The target is a DUF1292 domain-containing protein from Bacillaceae.

Target sequence: MKNHRYLLKDDFQAEDLAEDLKVQLEVNRFDNYTITPVASRNELIVQVPDAAGDLEDTVDQFMVDYHKGKMLE

Starting antibody Fv, numbered sequentially along each chain: VH: QVQLVQSGAEVKKPGASVKVSCKASGYTFTSGLVHWVRQAPGQGLEWMGRILVRSDKPKYAPRLQDRVTMTRDTSTSTVYMELSSLRSEDTAVYYCARKVNHSELYWGQGTTVTVSS VL: DVVMTQSPLSLPVTLGQPASISCKSSQSLLYNDKFTLLNWFQQRPGQSPRRLIYWASNRASGVPDRFSGSGSGTDFTLKISRVEAEDVGVYYCMQTIEAPYTFGQGTRLEIK

In silico complex, binder last:
Amino acid sequence: MKNHRYLLKDDFQAEDLAEDLKVQLEVNRFDNYTITPVASRNELIVQVPDAAGDLEDTVDQFMVDYHKGKMLE
Amino acid sequence: QVQLVQSGAEVKKPGASVKVSCKASGYTFTSGLVHWVRQAPGQGLEWMGRILVRSDKPKYAPRLQDRVTMTRDTSTSTVYMELSSLRSEDTAVYYCARKVNHSELYWGQGTTVTVSS
Amino acid sequence: DVVMTQSPLSLPVTLGQPASISCKSSQSLLYNDKFTLLNWFQQRPGQSPRRLIYWASNRASGVPDRFSGSGSGTDFTLKISRVEAEDVGVYYCMQTIEAPYTFGQGTRLEIK
Repeated sequence: MKNHRYLLKDDFQAEDLAEDLKVQLEVNRFDNYTITPVASRNELIVQVPDAAGDLEDTVDQFMVDYHKGKMLE
Repeated sequence: QVQLVQSGAEVKKPGASVKVSCKASGYTFTSGLVHWVRQAPGQGLEWMGRILVRSDKPKYAPRLQDRVTMTRDTSTSTVYMELSSLRSEDTAVYYCARKVNHSELYWGQGTTVTVSS
Repeated sequence: DVVMTQSPLSLPVTLGQPASISCKSSQSLLYNDKFTLLNWFQQRPGQSPRRLIYWASNRASGVPDRFSGSGSGTDFTLKISRVEAEDVGVYYCMQTIEAPYTFGQGTRLEIK
């Protein structure tokens, strides 16, 4: 499992974006992921399987409008 | 297909307010960003702000932030933009644009607002 | 604010010939070492804008392949390989790296 940590722009709330991302991933029929909003740090943490390139790309593409920094872990 | 239908043209006097609606149809209105963009006659495009549909926390262009209010009504799949203290330079076509995903952006037909004394 | 500068502002083109429009930004539009947050829009006479290109080089859904975008950092180009009559209109670049989002001044494409 890989952790992708996204620091959100100030005008977005982690919990709202977690729900929007969940909808996007469900529509695209992805599974085997975890979305964790961290309200205190205004972050979204997305855990994906190591060999999940399409899922990883979809999350990155979704997050482009919403985050101001990404941490690869 | 997704369609964005905006409210009709408005004629206003200086100092008044205008509220433009933007209604989504063809898809469930559950998520995504809505932007507002205006275009004065013969001029380019100006971004006014954005609102996340799931949230009631818009981001406004600093030049307009003291006069613009963006809201949404999820029960009617409608987003609103209200501009107060109208001036003649606010005469423009006002567009809503809805981002469904990174590759799909839909525009309303535009709403002409004319501010004249 | 990020300033977007287009050239030329007026572009007369012979039908069937290529066209090229330049856009420069006052700062890099590269996001996260991965995405270049530059869009191109077309506005036909009397119509709403339509997105042609997102992330500098990706065609939006339904956009003909005669439209292409290129560039990185601060310098960008929109190309039309063979101009058709329906391509008449104004073309805008737009950045989304930071709010307020900003457009170039527009380039008017006309058939001569």

Every structure and outcome here is computed rather than measured, so each statement about binding is a prediction.

## Step 1: heavy-chain R54Q

The verdict on heavy-chain R54Q is a much poorer predicted binder than the starting design, our baseline. This CDR-H2 arginine lies against an acidic stretch of target helix, D16, E19 and D20, and forms a salt bridge with D20. Glutamine is polar but uncharged, and the variant cannot be placed reliably on the target. Losing the charge is a plausible cause, and the arginine stays.

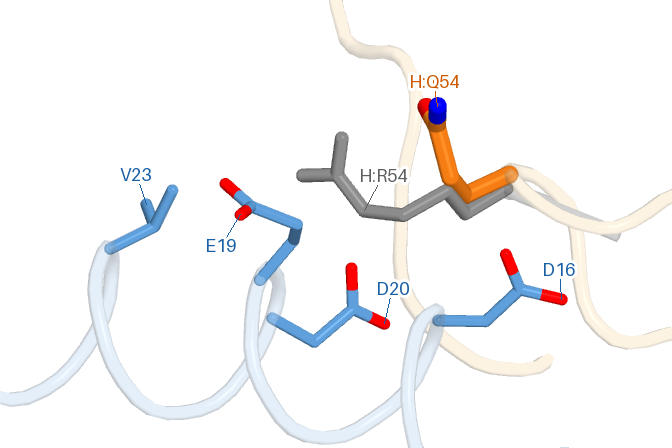
Heavy-chain R54Q laid onto the baseline pose, with the old side chain gray, the new one orange, and target D16, E19, D20 and V23 blue. Each close-up shows one of several predicted models, with close polar atoms joined by dashes; the text counts only contacts that most of the models share.

## Step 2: heavy-chain R54L

Checked in silico, heavy-chain R54L looks like a large downgrade. Leucine offers a hydrocarbon surface, as the arginine's stem does, but has nothing to pair with the carboxylate of target D20. Again no trustworthy complex emerges, which suggests that nonpolar contact alone does not satisfy this acidic patch.

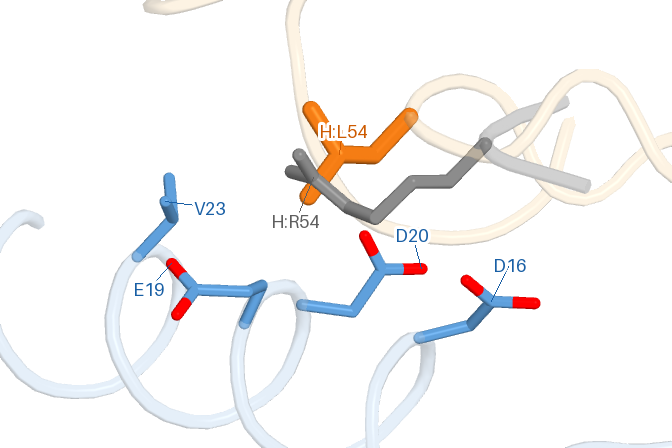
Heavy-chain R54L beside target D16, E19, D20 and V23.

## Step 3: heavy-chain L33F

The heavy-chain L33F variant is modelled as a worse binder than the baseline. The CDR-H1 leucine touches target F12, D65 and Y66, whereas phenylalanine loses F12. Nearby, heavy-chain G32 loses its backbone hydrogen bond to target D20, and heavy-chain R50 gives up its salt bridge with target D11 and its contact with F12.

Light-chain Y101 gains a hydrogen bond to target D65 and light-chain F35 reaches target D57, but light-chain K34 now sits near the like charge of target K70. I infer that the larger ring unsettles its neighbours at a cost the gains do not cover.

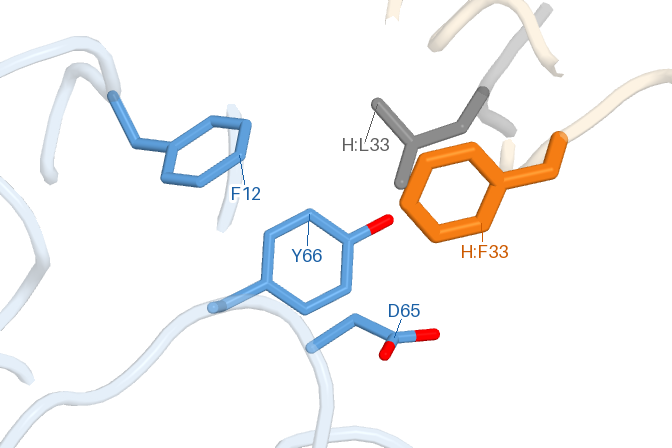
Heavy-chain L33F with target F12, D65 and Y66.

## Step 4: heavy-chain G32P

With heavy-chain G32P, binding is expected to be far looser than the baseline's. This CDR-H1 glycine hydrogen-bonds to target D20 through its backbone. Proline has no amide hydrogen and restricts the shape of the loop, and either could explain why the variant finds no convincing position on the target.

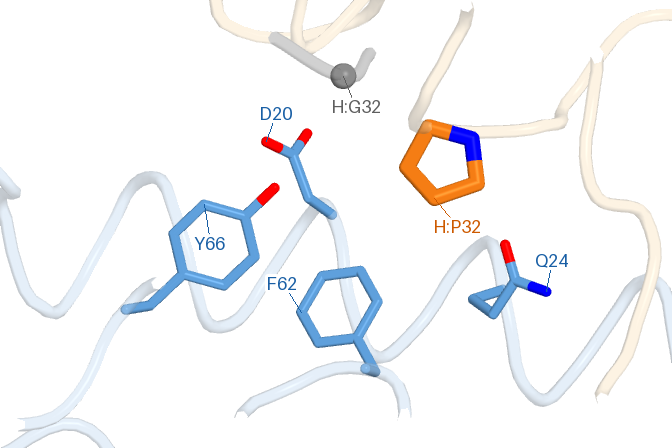
Heavy-chain G32P with target D20, Q24, F62 and Y66.

## Step 5: heavy-chain K57E

My reading of the prediction is that heavy-chain K57E greatly weakens binding. The CDR-H2 lysine only grazes target D11 and Q13, yet glutamate here leaves the whole docking uncertain. Direct contacts do not explain so large an effect. Reversing a charge near target D11 and D16 may turn a longer-range attraction into repulsion.

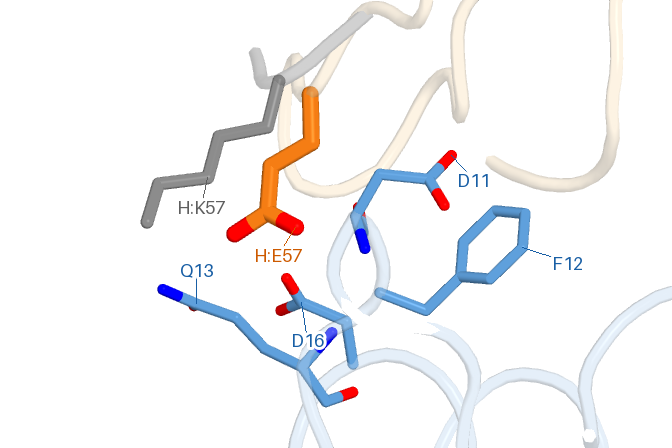
Heavy-chain K57E laid onto the baseline pose, near target D11, F12, Q13 and D16.

## Step 6: light-chain L37D

Predicted affinity for light-chain L37D is sharply diminished against the baseline. The CDR-L1 leucine rests on target V64, a nonpolar spot on another helix. Aspartate would put a charge against a side chain that cannot compensate for the water it must shed, a likely reason the variant gives no dependable complex.

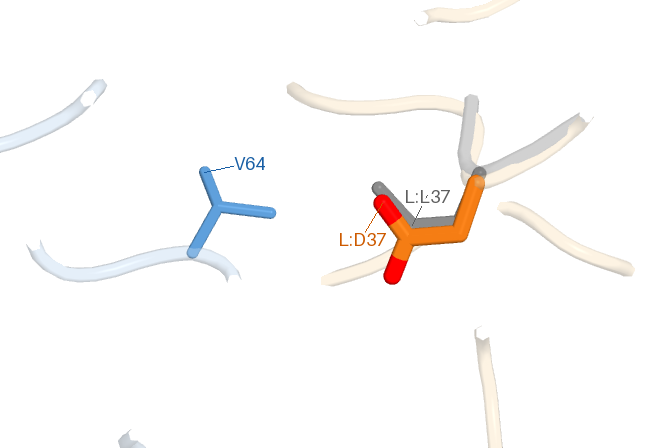
Light-chain L37D laid onto the baseline pose, next to target V64.

## Step 7: heavy-chain K59N

For heavy-chain K59N, the computed verdict is an equivalent binder. The CDR-H2 lysine leans on D11, in a target loop, without forming a salt bridge. Asparagine keeps that contact and adds a hydrogen bond to the same aspartate, so a positive charge seems dispensable here. With no clear gain, the baseline keeps its lysine.

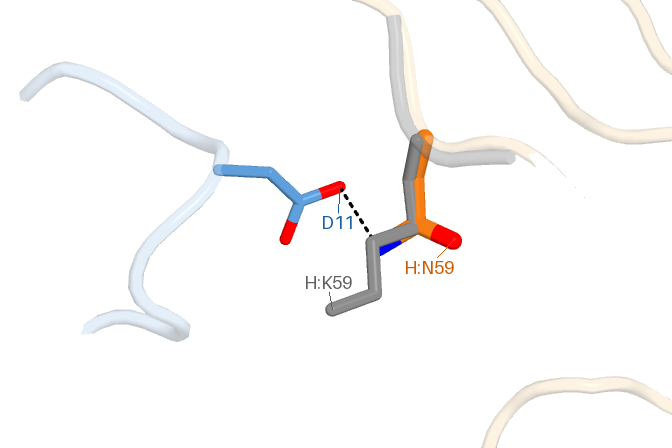
Heavy-chain K59N beside target D11.

## Step 8: heavy-chain R54G

In silico, heavy-chain R54G is a severe downgrade. Glycine removes the side chain that lay along target D16 and E19 and paired with D20, and the binding mode becomes uncertain. Glutamine, leucine and glycine differ widely, but all lack arginine's reach and positive charge, which I take to be what this patch favors.

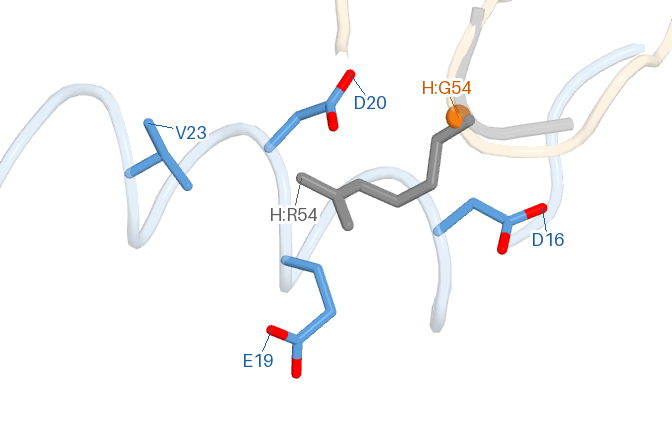
Heavy-chain R54G laid onto the baseline pose, with target D16, E19, D20 and V23.

## Step 9: light-chain L37F

The light-chain L37F variant looks like a much worse binder than the baseline in the prediction. Phenylalanine is as nonpolar a partner for target V64 as one could ask, yet no reliable placement results. Taken with the aspartate swap, this suggests that leucine's size and shape matter along with its hydrophobicity.

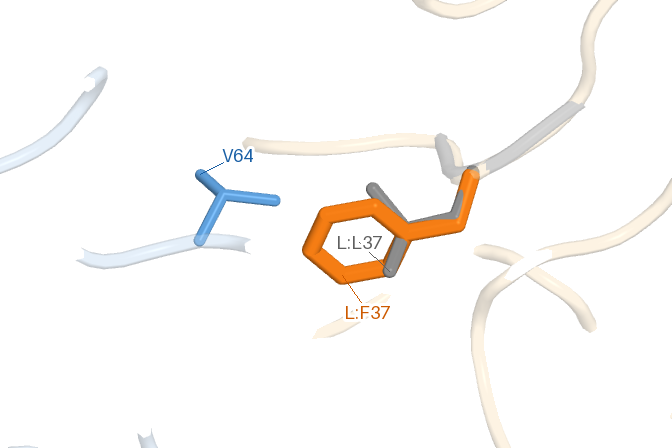
Light-chain L37F laid onto the baseline pose, next to target V64.

## Step 10: heavy-chain K99L

Heavy-chain K99L is predicted to bind more loosely than the baseline. The CDR-H3 lysine forms a salt bridge with target D65, which leucine can only touch. Elsewhere, heavy-chain G32 loses its hydrogen bond to target D20, and heavy-chain L33 parts from target F12.

In return, heavy-chain S31 meets target V23, light-chain Y31 hydrogen-bonds to the backbone of target G69, and the backbone of light-chain T96 bonds to target K68. Heavy-chain R50 also escapes the like charge of target K9. Apparently these do not make up for the salt bridge and the other losses.

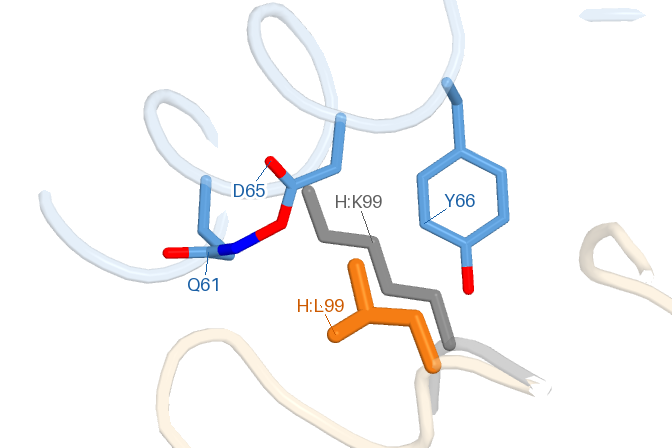
Heavy-chain K99L with target Q61, D65 and Y66, the old binder laid onto the new pose.

## Step 11: heavy-chain V100I

Going by the model, I expect heavy-chain V100I to leave binding about unchanged. This CDR-H3 valine only brushes target Q24, and isoleucine does the same. The extra carbon seems to find nothing useful at the edge of the interface, and valine stays.

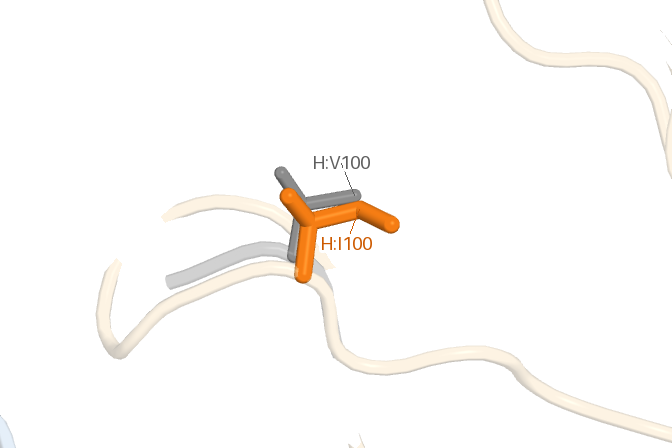
Heavy-chain V100I, with no target residue close enough to be drawn.

## Step 12: heavy-chain K99R

Heavy-chain K99R retains roughly the baseline's predicted affinity. Arginine preserves both the contact and the salt bridge with target D65, though heavy-chain L52 loses touch with target L17. Set beside the leucine result, this points to positive charge as the useful property at this position. The swap is not carried forward.

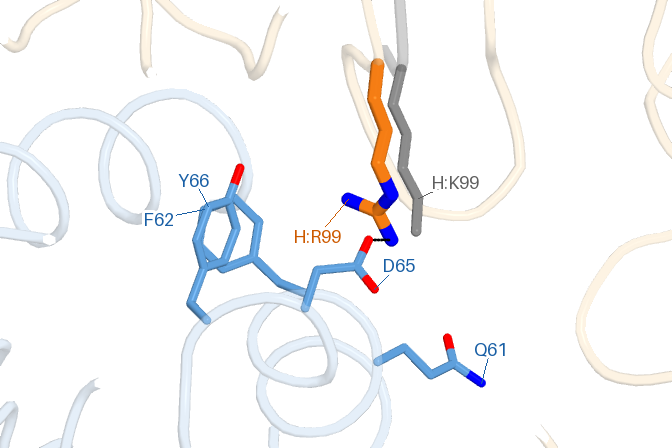
Heavy-chain K99R with target Q61, F62, D65 and Y66.

## Step 13: heavy-chain L52M

The verdict on heavy-chain L52M is a greatly improved predicted binder. The CDR-H2 leucine sits against a hydrophobic cluster of target F12, L17 and Y66. Methionine keeps F12 and L17 and exchanges Y66 for target D16. That exchange alone hardly explains the size of the gain, but a longer, unbranched side chain may settle more comfortably between the target's loop and helix. This variant becomes the baseline.

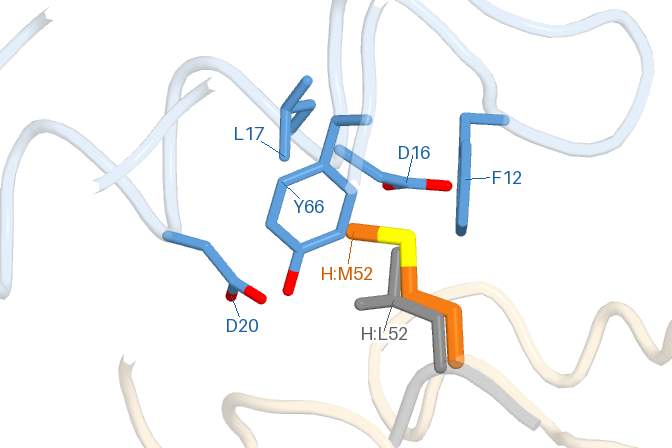
Heavy-chain L52M with target F12, D16, L17, D20 and Y66.

## Step 14: heavy-chain K59V

Checked computationally, heavy-chain K59V looks like a major downgrade. Valine touches target D11 just as lysine does, so the contacts offer no explanation. Asparagine was tolerated here, albeit on the earlier baseline, and my inference is that the aspartate prefers a polar neighbour to a branched, nonpolar one. The lysine remains.

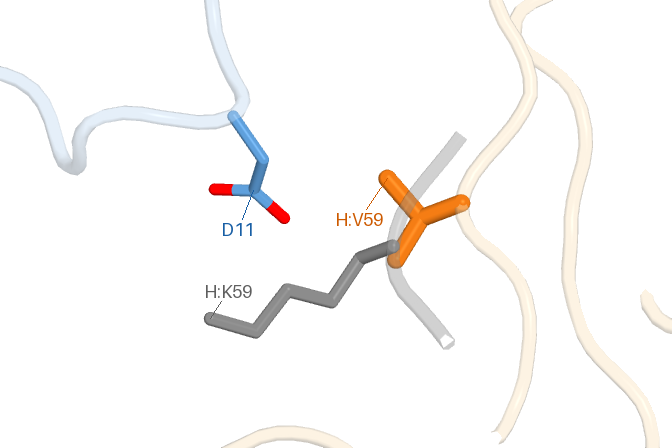
Heavy-chain K59V beside target D11.

## Step 15: heavy-chain S31T

The heavy-chain S31T variant is modelled as a better binder than the baseline. In the current complex, this CDR-H1 serine makes only glancing contact with target D20. Threonine sits against both D20 and V23, a turn apart on the target helix. Its added methyl group probably fills a small gap while the hydroxyl is retained. The swap joins heavy-chain L52M in the baseline.

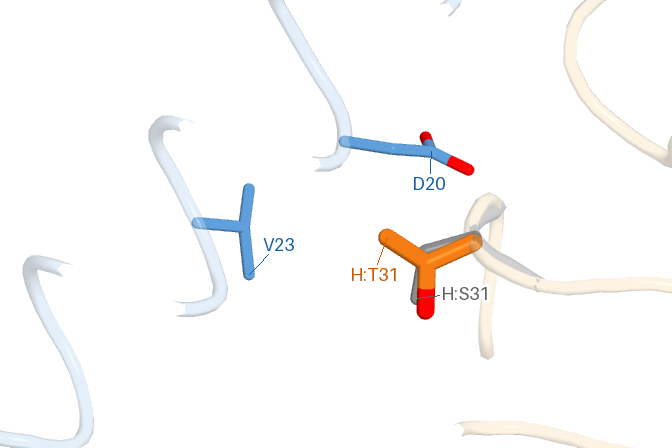
Heavy-chain S31T with target D20 and V23.

## Step 16: light-chain Y31L

With light-chain Y31L, binding is expected to be tighter than the baseline's. The CDR-L1 tyrosine lies against target H67 and hydrogen-bonds to its side chain and backbone. Leucine gives up those bonds, but stays against H67 and adds nonpolar contact with target V64. Next door, light-chain N32 now hydrogen-bonds to target H67 and the backbone of target K70. The smaller side chain may let the loop settle so that its neighbour takes over the polar work. This swap is carried forward too.

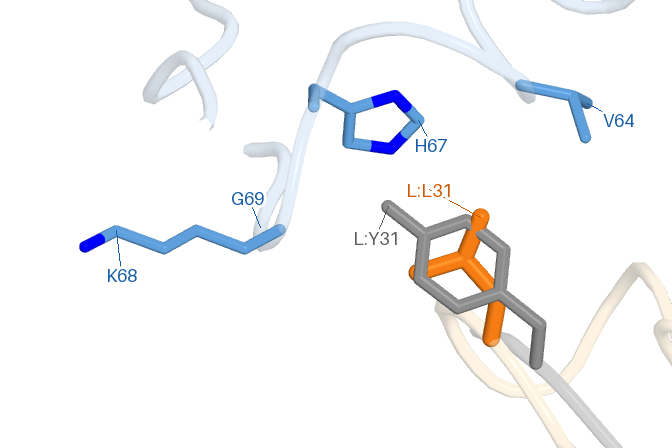
Light-chain Y31L with target V64, H67, K68 and G69.

## Step 17: light-chain L37N

My expectation from the model is that light-chain L37N weakens binding substantially. Where leucine rests on target V64, asparagine scarcely reaches it, and the antibody shifts on the target. Asparagine is neutral, so charge cannot be the whole story at this position. All the swaps tried here fit a preference for a nonpolar side chain of about leucine's size, and leucine stays.

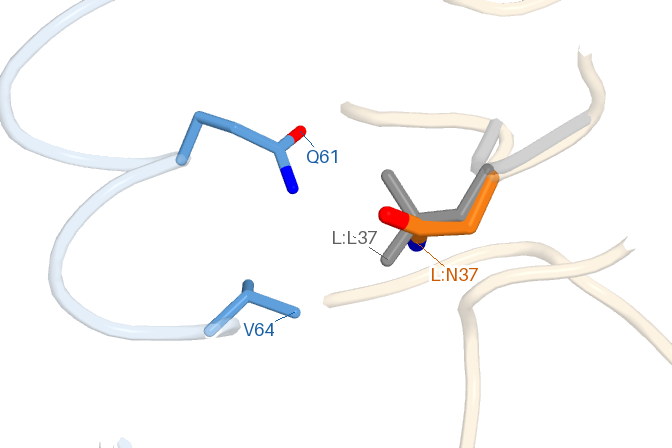
Light-chain L37N with target Q61 and V64, the old binder laid onto the new pose.

## Step 18: light-chain W55T

Predicted affinity is essentially retained with light-chain W55T. The CDR-L2 tryptophan covers target Q61 and V64, while threonine makes no lasting contact. Light-chain N32 gains contact with target K70, and light-chain K34 comes near that residue's like charge. Either the ring contributes little or the changes offset one another. The baseline keeps tryptophan.

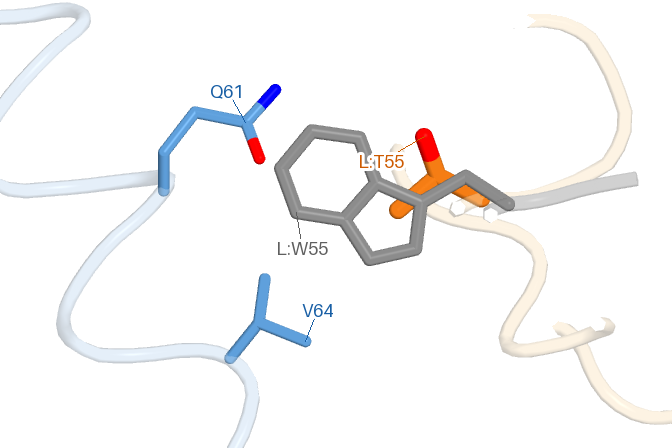
Light-chain W55T with target Q61 and V64.

## The resulting design

The best design carries heavy-chain S31T and L52M with light-chain Y31L. It is predicted to bind far better than the start, and its interface is modelled with confidence.

Final sequence: VH: QVQLVQSGAEVKKPGASVKVSCKASGYTFTTGLVHWVRQAPGQGLEWMGRIMVRSDKPKYAPRLQDRVTMTRDTSTSTVYMELSSLRSEDTAVYYCARKVNHSELYWGQGTTVTVSS VL: DVVMTQSPLSLPVTLGQPASISCKSSQSLLLNDKFTLLNWFQQRPGQSPRRLIYWASNRASGVPDRFSGSGSGTDFTLKISRVEAEDVGVYYCMQTIEAPYTFGQGTRLEIK

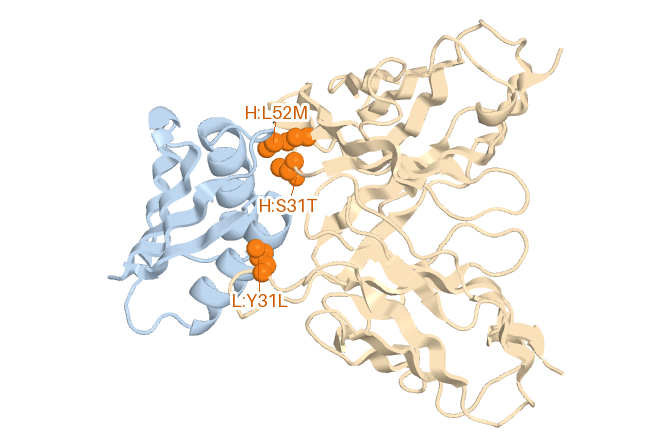
The whole final complex, with the target pale blue, the binder pale orange, and side chains that differ from the start as orange spheres.

## What this target wants

The predictions favor positive charge facing the target's acidic helices: arginine at heavy-chain 54 for target D20, and lysine or arginine at heavy-chain 99 for target D65. They also favor keeping heavy-chain G32, whose backbone bonds to target D20, and a polar side chain, lysine or asparagine, at heavy-chain 59 beside target D11.

On the nonpolar patches, fit appears to matter more than bulk. Around target F12, L17 and Y66, the preferred residues are methionine at heavy-chain 52 and leucine at heavy-chain 33, with threonine at heavy-chain 31 reaching target V23. Target V64 is best served by leucines at light-chain 31 and 37, with light-chain N32 supplying hydrogen bonds nearby. The tryptophan at light-chain 55 seems replaceable, and heavy-chain 100 accepts valine or isoleucine.

The predictions argue against removing the charge at heavy-chain 54 or 99, and against glutamate at heavy-chain 57, proline at heavy-chain 32 or valine at heavy-chain 59. They likewise disfavor phenylalanine at heavy-chain 33 or light-chain 37, and a polar or acidic side chain at light-chain 37, where it would face target V64.